The target was a phage protein of the GemA/Gp16 family from Helicobacter, and the sequence used may represent a single domain of it.

Target sequence: MKTIKANRKSLLCIIHTHPQYKTIKENNAWESWLLVRYGVESCKALCDDELREVIGIFNGHISDRDFVKREHRGEMISGSQERKIAALLALLGWGDGAYCKFVKRQIGDLKLPHTLSKSEATCVITGLQKIVGER

The site considered here was mostly helical. It comprised K9, S10, L12, C13, I14, H16, T17, Y21, K22, K25, E26, W30, E31, L34, C43 and K44 in helices, with N7, E41 and S42 in loops. The binder was a 119-residue nanobody (VHH), numbered sequentially along its chain rather than by an antibody scheme.

Starting design: QVQLQESGGGLVQAGGSLRLSCAASGSISSFNALGWYRQAPGKLRELVAAIASDGYTLYADSVKGRFTISRDNAKNTVYLQMNSLKAEDTAVYYCNAVRGSYDGGDDYWGQGTQVTVSS

Computed backbone of the complex, before any changes:
Amino acid sequence: MKTIKANRKSLLCIIHTHPQYKTIKENNAWESWLLVRYGVESCKALCDDELREVIGIFNGHISDRDFVKREHRGEMISGSQERKIAALLALLGWGDGAYCKFVKRQIGDLKLPHTLSKSEATCVITGLQKIVGER
Amino acid sequence: QVQLQESGGGLVQAGGSLRLSCAASGSISSFNALGWYRQAPGKLRELVAAIASDGYTLYADSVKGRFTISRDNAKNTVYLQMNSLKAEDTAVYYCNAVRGSYDGGDDYWGQGTQVTVSS
Repeated sequence: MKTIKANRKSLLCIIHTHPQYKTIKENNAWESWLLVRYGVESCKALCDDELREVIGIFNGHISDRDFVKREHRGEMISGSQERKIAALLALLGWGDGAYCKFVKRQIGDLKLPHTLSKSEATCVITGLQKIVGER
Repeated sequence: QVQLQESGGGLVQAGGSLRLSCAASGSISSFNALGWYRQAPGKLRELVAAIASDGYTLYADSVKGRFTISRDNAKNTVYLQMNSLKAEDTAVYYCNAVRGSYDGGDDYWGQGTQVTVSS
């Protein structure tokens, strides 16, 4: 779903200047809004596709009701997600160095798989699946 | 603490032009987003235009083609050039600046400048 072709800084500008964001921020509800929908307290933990989803929700192009049911970032990675990351890394032939570069680029932080939140793991898995599919 | 001061508002006839300025007390180069909002009496405040640190601009549909946002980092000033003004553009215009890159961080507002468009 790529309805907005903008780099990360532009996506953040769109979000921060959106009237929906300003209303949420003025009510001191931005962190709660993120926690309910993504399980995170900051947009820093969202990948670019998730930032586009936020914009889609704000613009009414994506149903907000569907996102309330998503797994929260506050929960830690599941064993199933961890095994899926390991399988994808094995398919790619990636060692720790390639993983570290990828995860730093993907989520903005260097984390071992077992320290990822569920939301972070979803973002990492999606990114790895995309790379596997391009091979 | 950054202070924002708008100027350039006033009374203008429909079809006319105004240029709003927003002077910041500190460097605007450090802000992720700078913008202009407006609020008419009895209405919600709405976004007019915004400019990102990388130069990306966005405009409300109602002002596209008529208004242009720009910035001058050397003068720490944000501008809104308003052409082909209409009565519905009548509002108090507010400058807004966002410092933080992820969650907005510090969010600064000016005191506002009145724009009145007479028919």

All structures and binding outcomes described here were computed, and none was measured. Each mutant was made from, and compared with, the best design so far, termed the incumbent. Substitutions always refer to the binder. The starting design, which was the first incumbent, could not be placed on the target with confidence.

G100S, in CDR3, came out behind in the prediction. Serine added a hydroxyl and restricted a flexible backbone position, but neither version of the loop had a reliable placement on the target, so no contact accounted for the difference.

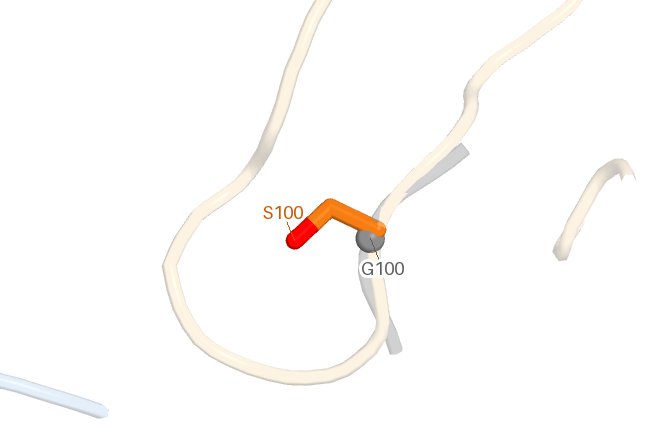
G100S, with no target residue close enough to draw; in the close-ups, the old side chain is gray, the new one orange and target residues blue. Here and below, any dashes link polar atoms that lie close in one sampled model; the description keeps to bonds found in a majority of the models.

D107E, also in CDR3, was predicted to impair binding. It kept the negative charge and lengthened the side chain by one methylene group. The binder's position remained uncertain, leaving the cause unknown.

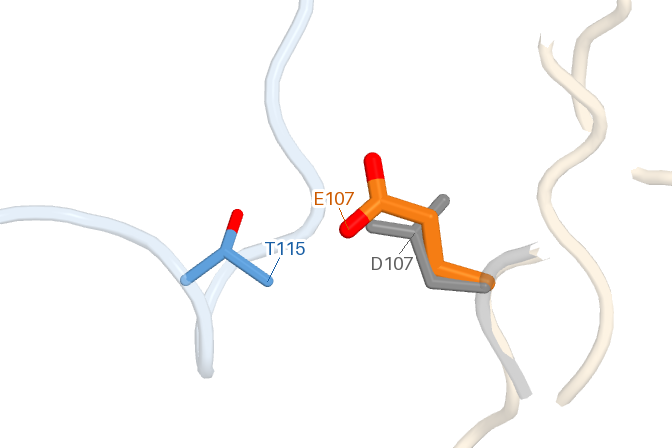
D107E near target T115, with the old binder laid onto the new pose.

L58M, in CDR2, left predicted binding about the same. A branched hydrophobic side chain gave way to a more flexible one of similar size, and neither yielded a dependable pose. The starting design was retained.

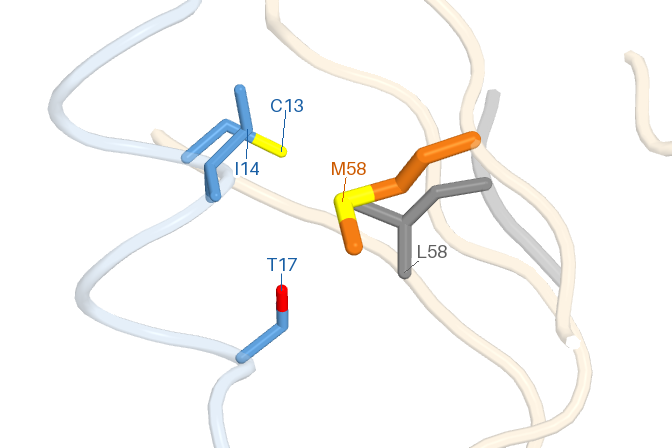
L58M with target C13, I14 and T17.

The CDR3 double mutant S101Y/D103G was predicted to bind worse. It introduced an aromatic ring at one position and removed an acidic side chain at the other. Without a settled pose, the loss could not be traced to a contact or to either substitution.

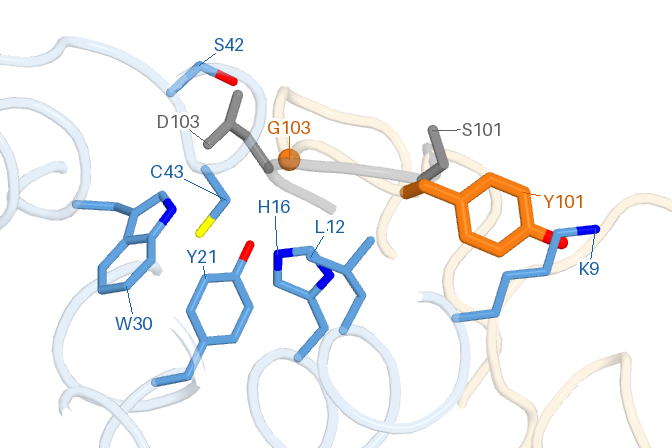
S101Y and D103G with target K9, L12, H16, Y21, W30, S42 and C43.

I51L, in CDR2, fell behind in the prediction. The two residues are isomers that differ in where they branch, and this position often faces the nanobody core. An effect on internal packing was conceivable, but there were no trustworthy target contacts to examine.

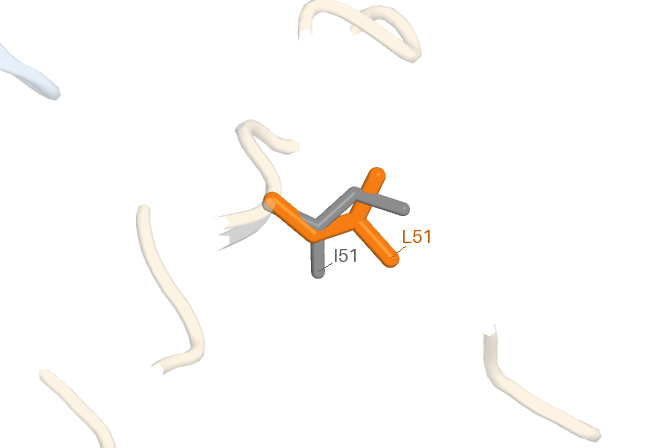
I51L, with no target residue near enough to be shown.

D103F was predicted to weaken binding. Replacing the CDR3 carboxylate with a large hydrophobic ring did not give the binder a well-defined place on the target.

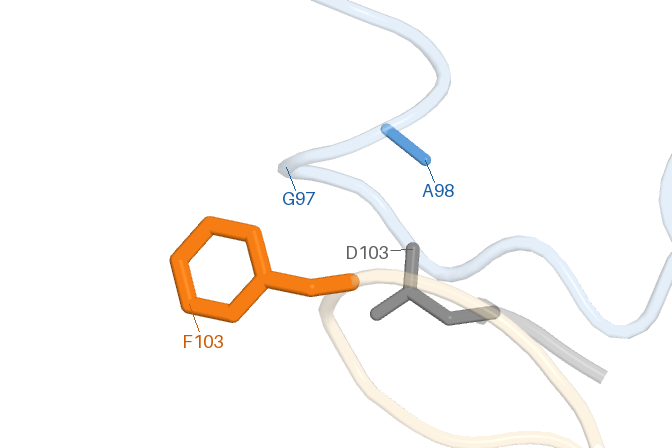
D103F near target G97 and A98, with the old binder laid onto the new pose.

With A52I, in CDR2, the prediction was essentially unchanged. Isoleucine offered more nonpolar surface than alanine, but the binding mode stayed unresolved and the substitution was not kept.

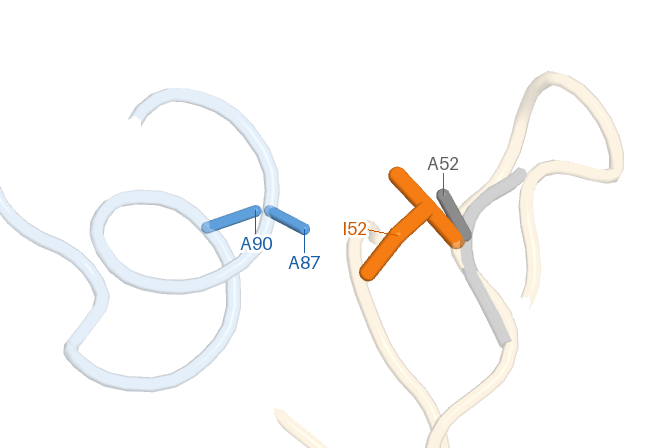
A52I near target A87 and A90, with the old binder superposed on the new pose.

N96S, at the base of CDR3, was predicted to bind worse. The shorter serine remained polar but lacked the reach of the asparagine amide. Both poses were too uncertain to show whether that mattered.

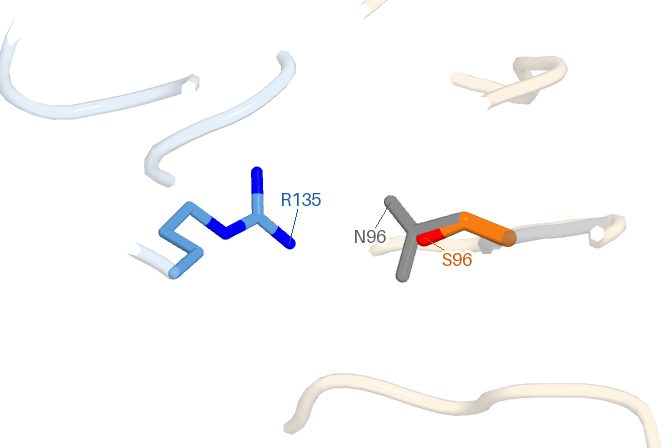
N96S near target R135, with the old binder laid onto the new pose.

D54G, in CDR2, came out level with the incumbent in the prediction. It removed the side chain and its charge, and G54 made no consistent contact with the target. The starting design stayed in place.

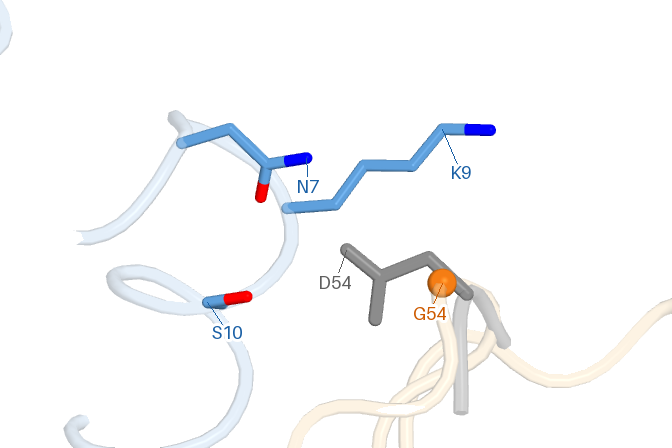
D54G with target N7, K9 and S10.

Together, D54L and D103L were predicted to impair binding. Each exchanged an aspartate for a hydrophobic residue of similar shape, one in CDR2 and one in CDR3. No reliable pose emerged, and their contributions could not be separated.

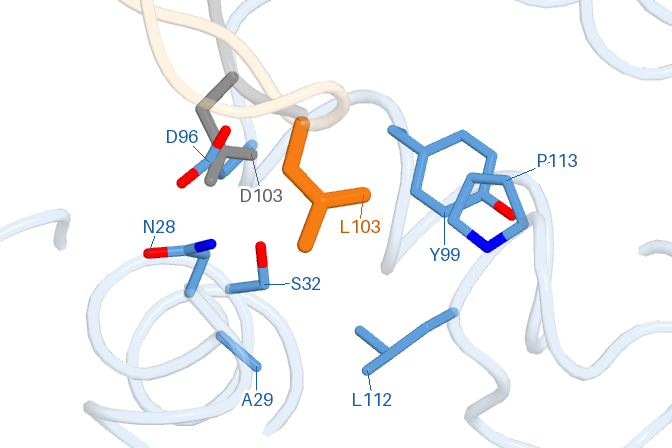
D103L near target N28, A29, S32, D96, Y99, L112 and P113, with the old binder laid onto the new pose.

D103N came out behind in the prediction. The amide preserved the size of aspartate while removing its charge, and the placement was again uncertain. Every mutant so far that had lost D103 had fared worse, which hinted that the charge was useful, although no contact supported this.

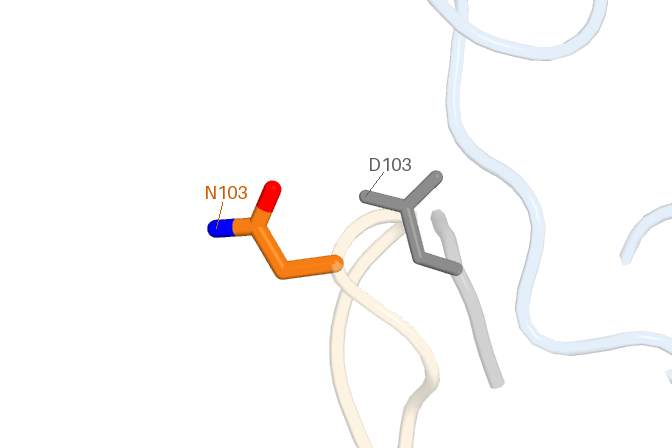
D103N, with no target residue within drawing distance.

G105E, in CDR3, was predicted to improve binding. The binder now adopted a defined pose, in which E105 only grazed target K25. A carboxylate plausibly suited this lysine-bearing surface, but so light a contact did not fully explain the gain. In this pose, binder A50 lay against target T17, binder D54 hydrogen-bonded to target S10, and binder D107 formed a salt bridge with target K22. The G105E mutant became the incumbent.

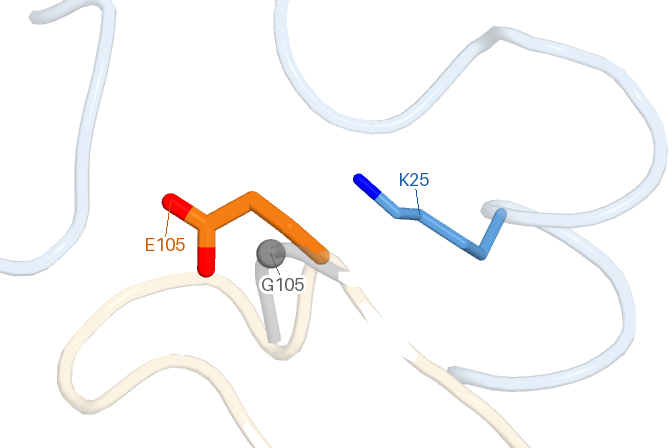
G105E with target K25.

With A50N and D54L, both in CDR2, the modelled interface deteriorated sharply. In the incumbent, A50 had packed against target T17 and D54 had hydrogen-bonded to target S10, whereas the mutant could no longer be placed confidently. Asparagine may have been too large or polar for the space beside T17, and a leucine side chain could not hydrogen-bond to S10. Either or both could have been responsible.

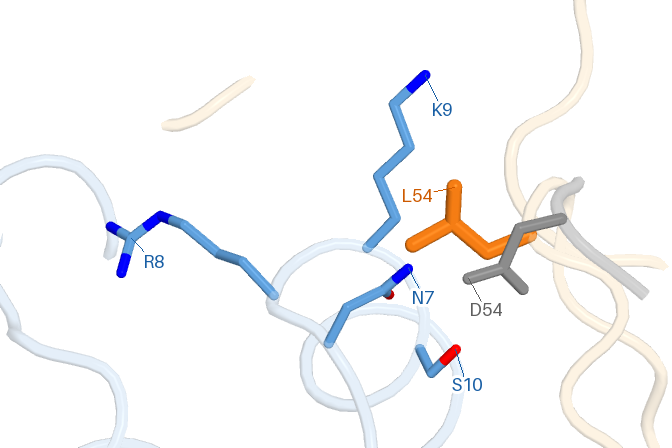
D54L near target N7, R8, K9 and S10, with the mutant laid onto the incumbent's pose.

D107S was predicted to bind far worse. The salt bridge from D107 to target K22 was lost, and the defined pose with it. Serine is short and neutral, so this single substitution suggested that the ion pair helped anchor CDR3. Charge alone might not suffice, since D107E had also fallen behind, though in a design that had no settled pose.

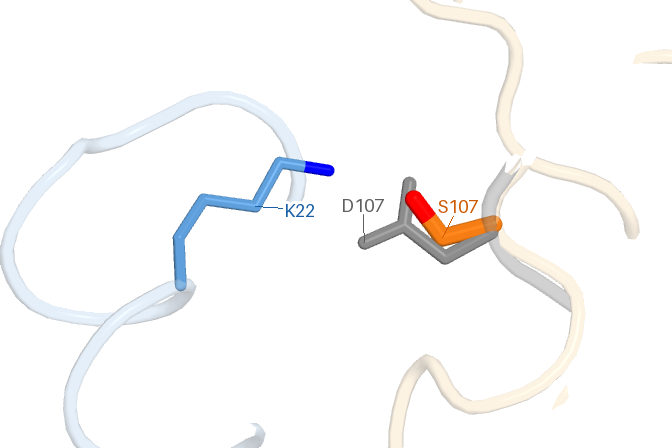
D107S near target K22, with the mutant superposed on the incumbent's pose.

N32D, in CDR1, came out ahead in the prediction. N32 had only brushed target C13, and D32 made no persistent contact, while framework residue Y37 gained packing against target T17. The local contacts did not explain the improvement. The added negative charge may have complemented the site's lysines at a distance, or the binder may have been seated a little differently. N32D was carried forward with G105E.

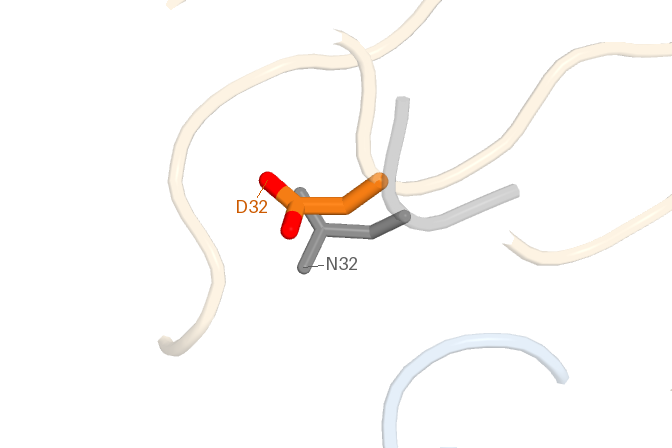
N32D, with no target residue close enough to appear.

With D54N in CDR2 and G100S in CDR3, the modelled interface improved greatly. In the incumbent, D54 had made only glancing contact with target N7, K9 and S10. N54 hydrogen-bonded to N7 and S10 and packed against K9. An amide can both donate and accept hydrogen bonds, which may have suited these neutral polar partners. G100 had lain at the edge of contact with target H16, whereas S100 packed against target K44.

The pose also shifted. Binder D32 came to rest against target L12 and H16, and binder Y56 against target C13. In exchange, binder Y37 lost its packing and its hydrogen bond to the backbone of target T17, and binder L47 left target P19. Neither substitution could be credited alone. G100S by itself had been predicted to impair the starting design, so its effect may have depended on the surrounding sequence, or D54N may have outweighed it. Both were carried forward in the new incumbent.

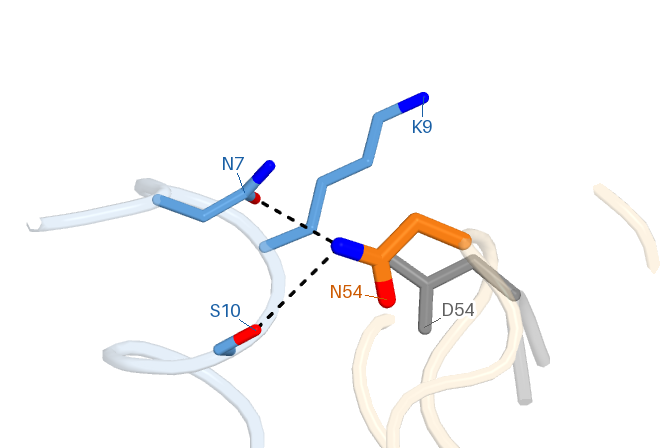
D54N with target N7, K9 and S10.

N54W in CDR2 with D103E in CDR3 was predicted to bind worse. W54 kept a hydrogen bond to target N7 and packed against N7 and K9, but the hydrogen bond to target S10 was gone. E103, like D103 before it, was only marginally in contact with target E31 and E41. The lost hydrogen bond was a plausible cause, although a longer acidic side chain near those glutamates could also have contributed. The incumbent was retained.

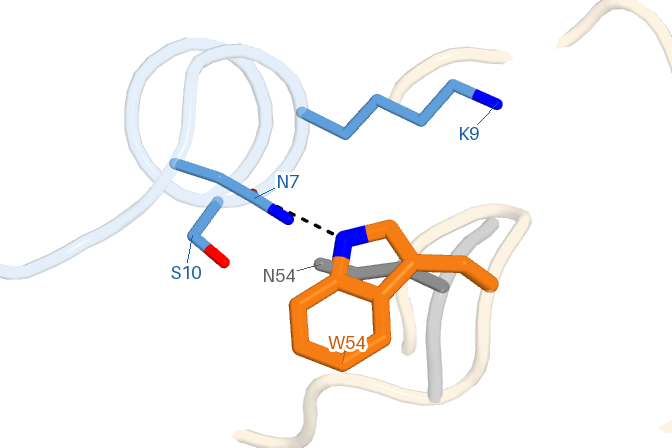
N54W with target N7, K9 and S10.

The best design overall carried N32D, D54N, G100S and G105E. It was predicted to bind far better than the starting design, and its interface was modelled with confidence.

Final design: QVQLQESGGGLVQAGGSLRLSCAASGSISSFDALGWYRQAPGKLRELVAAIASNGYTLYADSVKGRFTISRDNAKNTVYLQMNSLKAEDTAVYYCNAVRSSYDGEDDYWGQGTQVTVSS

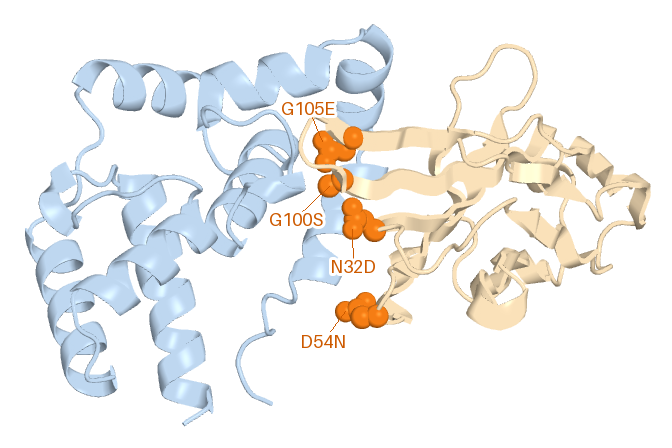
The final complex, with the target in pale blue, the binder in pale orange and side chains that differ from the start as orange spheres.

Taken together, the predictions favored a binder that paired acidic and polar groups with the region around target K22. In the final model, binder D107 formed a salt bridge with K22, hydrogen-bonded to Y21 and packed against K25. Binder N96 also hydrogen-bonded to K22, while framework Y37 and W109 packed against that lysine and framework R45 formed a salt bridge with target E26. Glutamate was favored over glycine at binder position 105. It ultimately hydrogen-bonded to target H16, W30 and the backbone of C43, packed among those residues and Y21, and used its own backbone to hydrogen-bond to K25 and E31. Its closeness to the like charge of E31 remained a possible liability. Nearby, binder V98 lay against target H16 and Y21, binder S100 and Y102 lay against target K44, and the backbone of binder S101 hydrogen-bonded to target S42.

Along the target helix bearing C13, I14 and T17, the model placed small or hydrophobic binder side chains: A33 and A52 on C13, L47 and A50 on T17, L58 on I14, and Y56 across S10, C13 and I14. These assignments rested mainly on the modelled structure. Aspartate was favored over asparagine at binder position 32, which ended up beside target L12 and H16. At binder position 54, the best design had a compact amide able to reach both target N7 and S10.

The predictions argued against replacing D107, most clearly with serine, and gave no support to changing D103. Leucine or tryptophan at position 54 and asparagine at position 50 also appeared best avoided, although each was tested only alongside another substitution.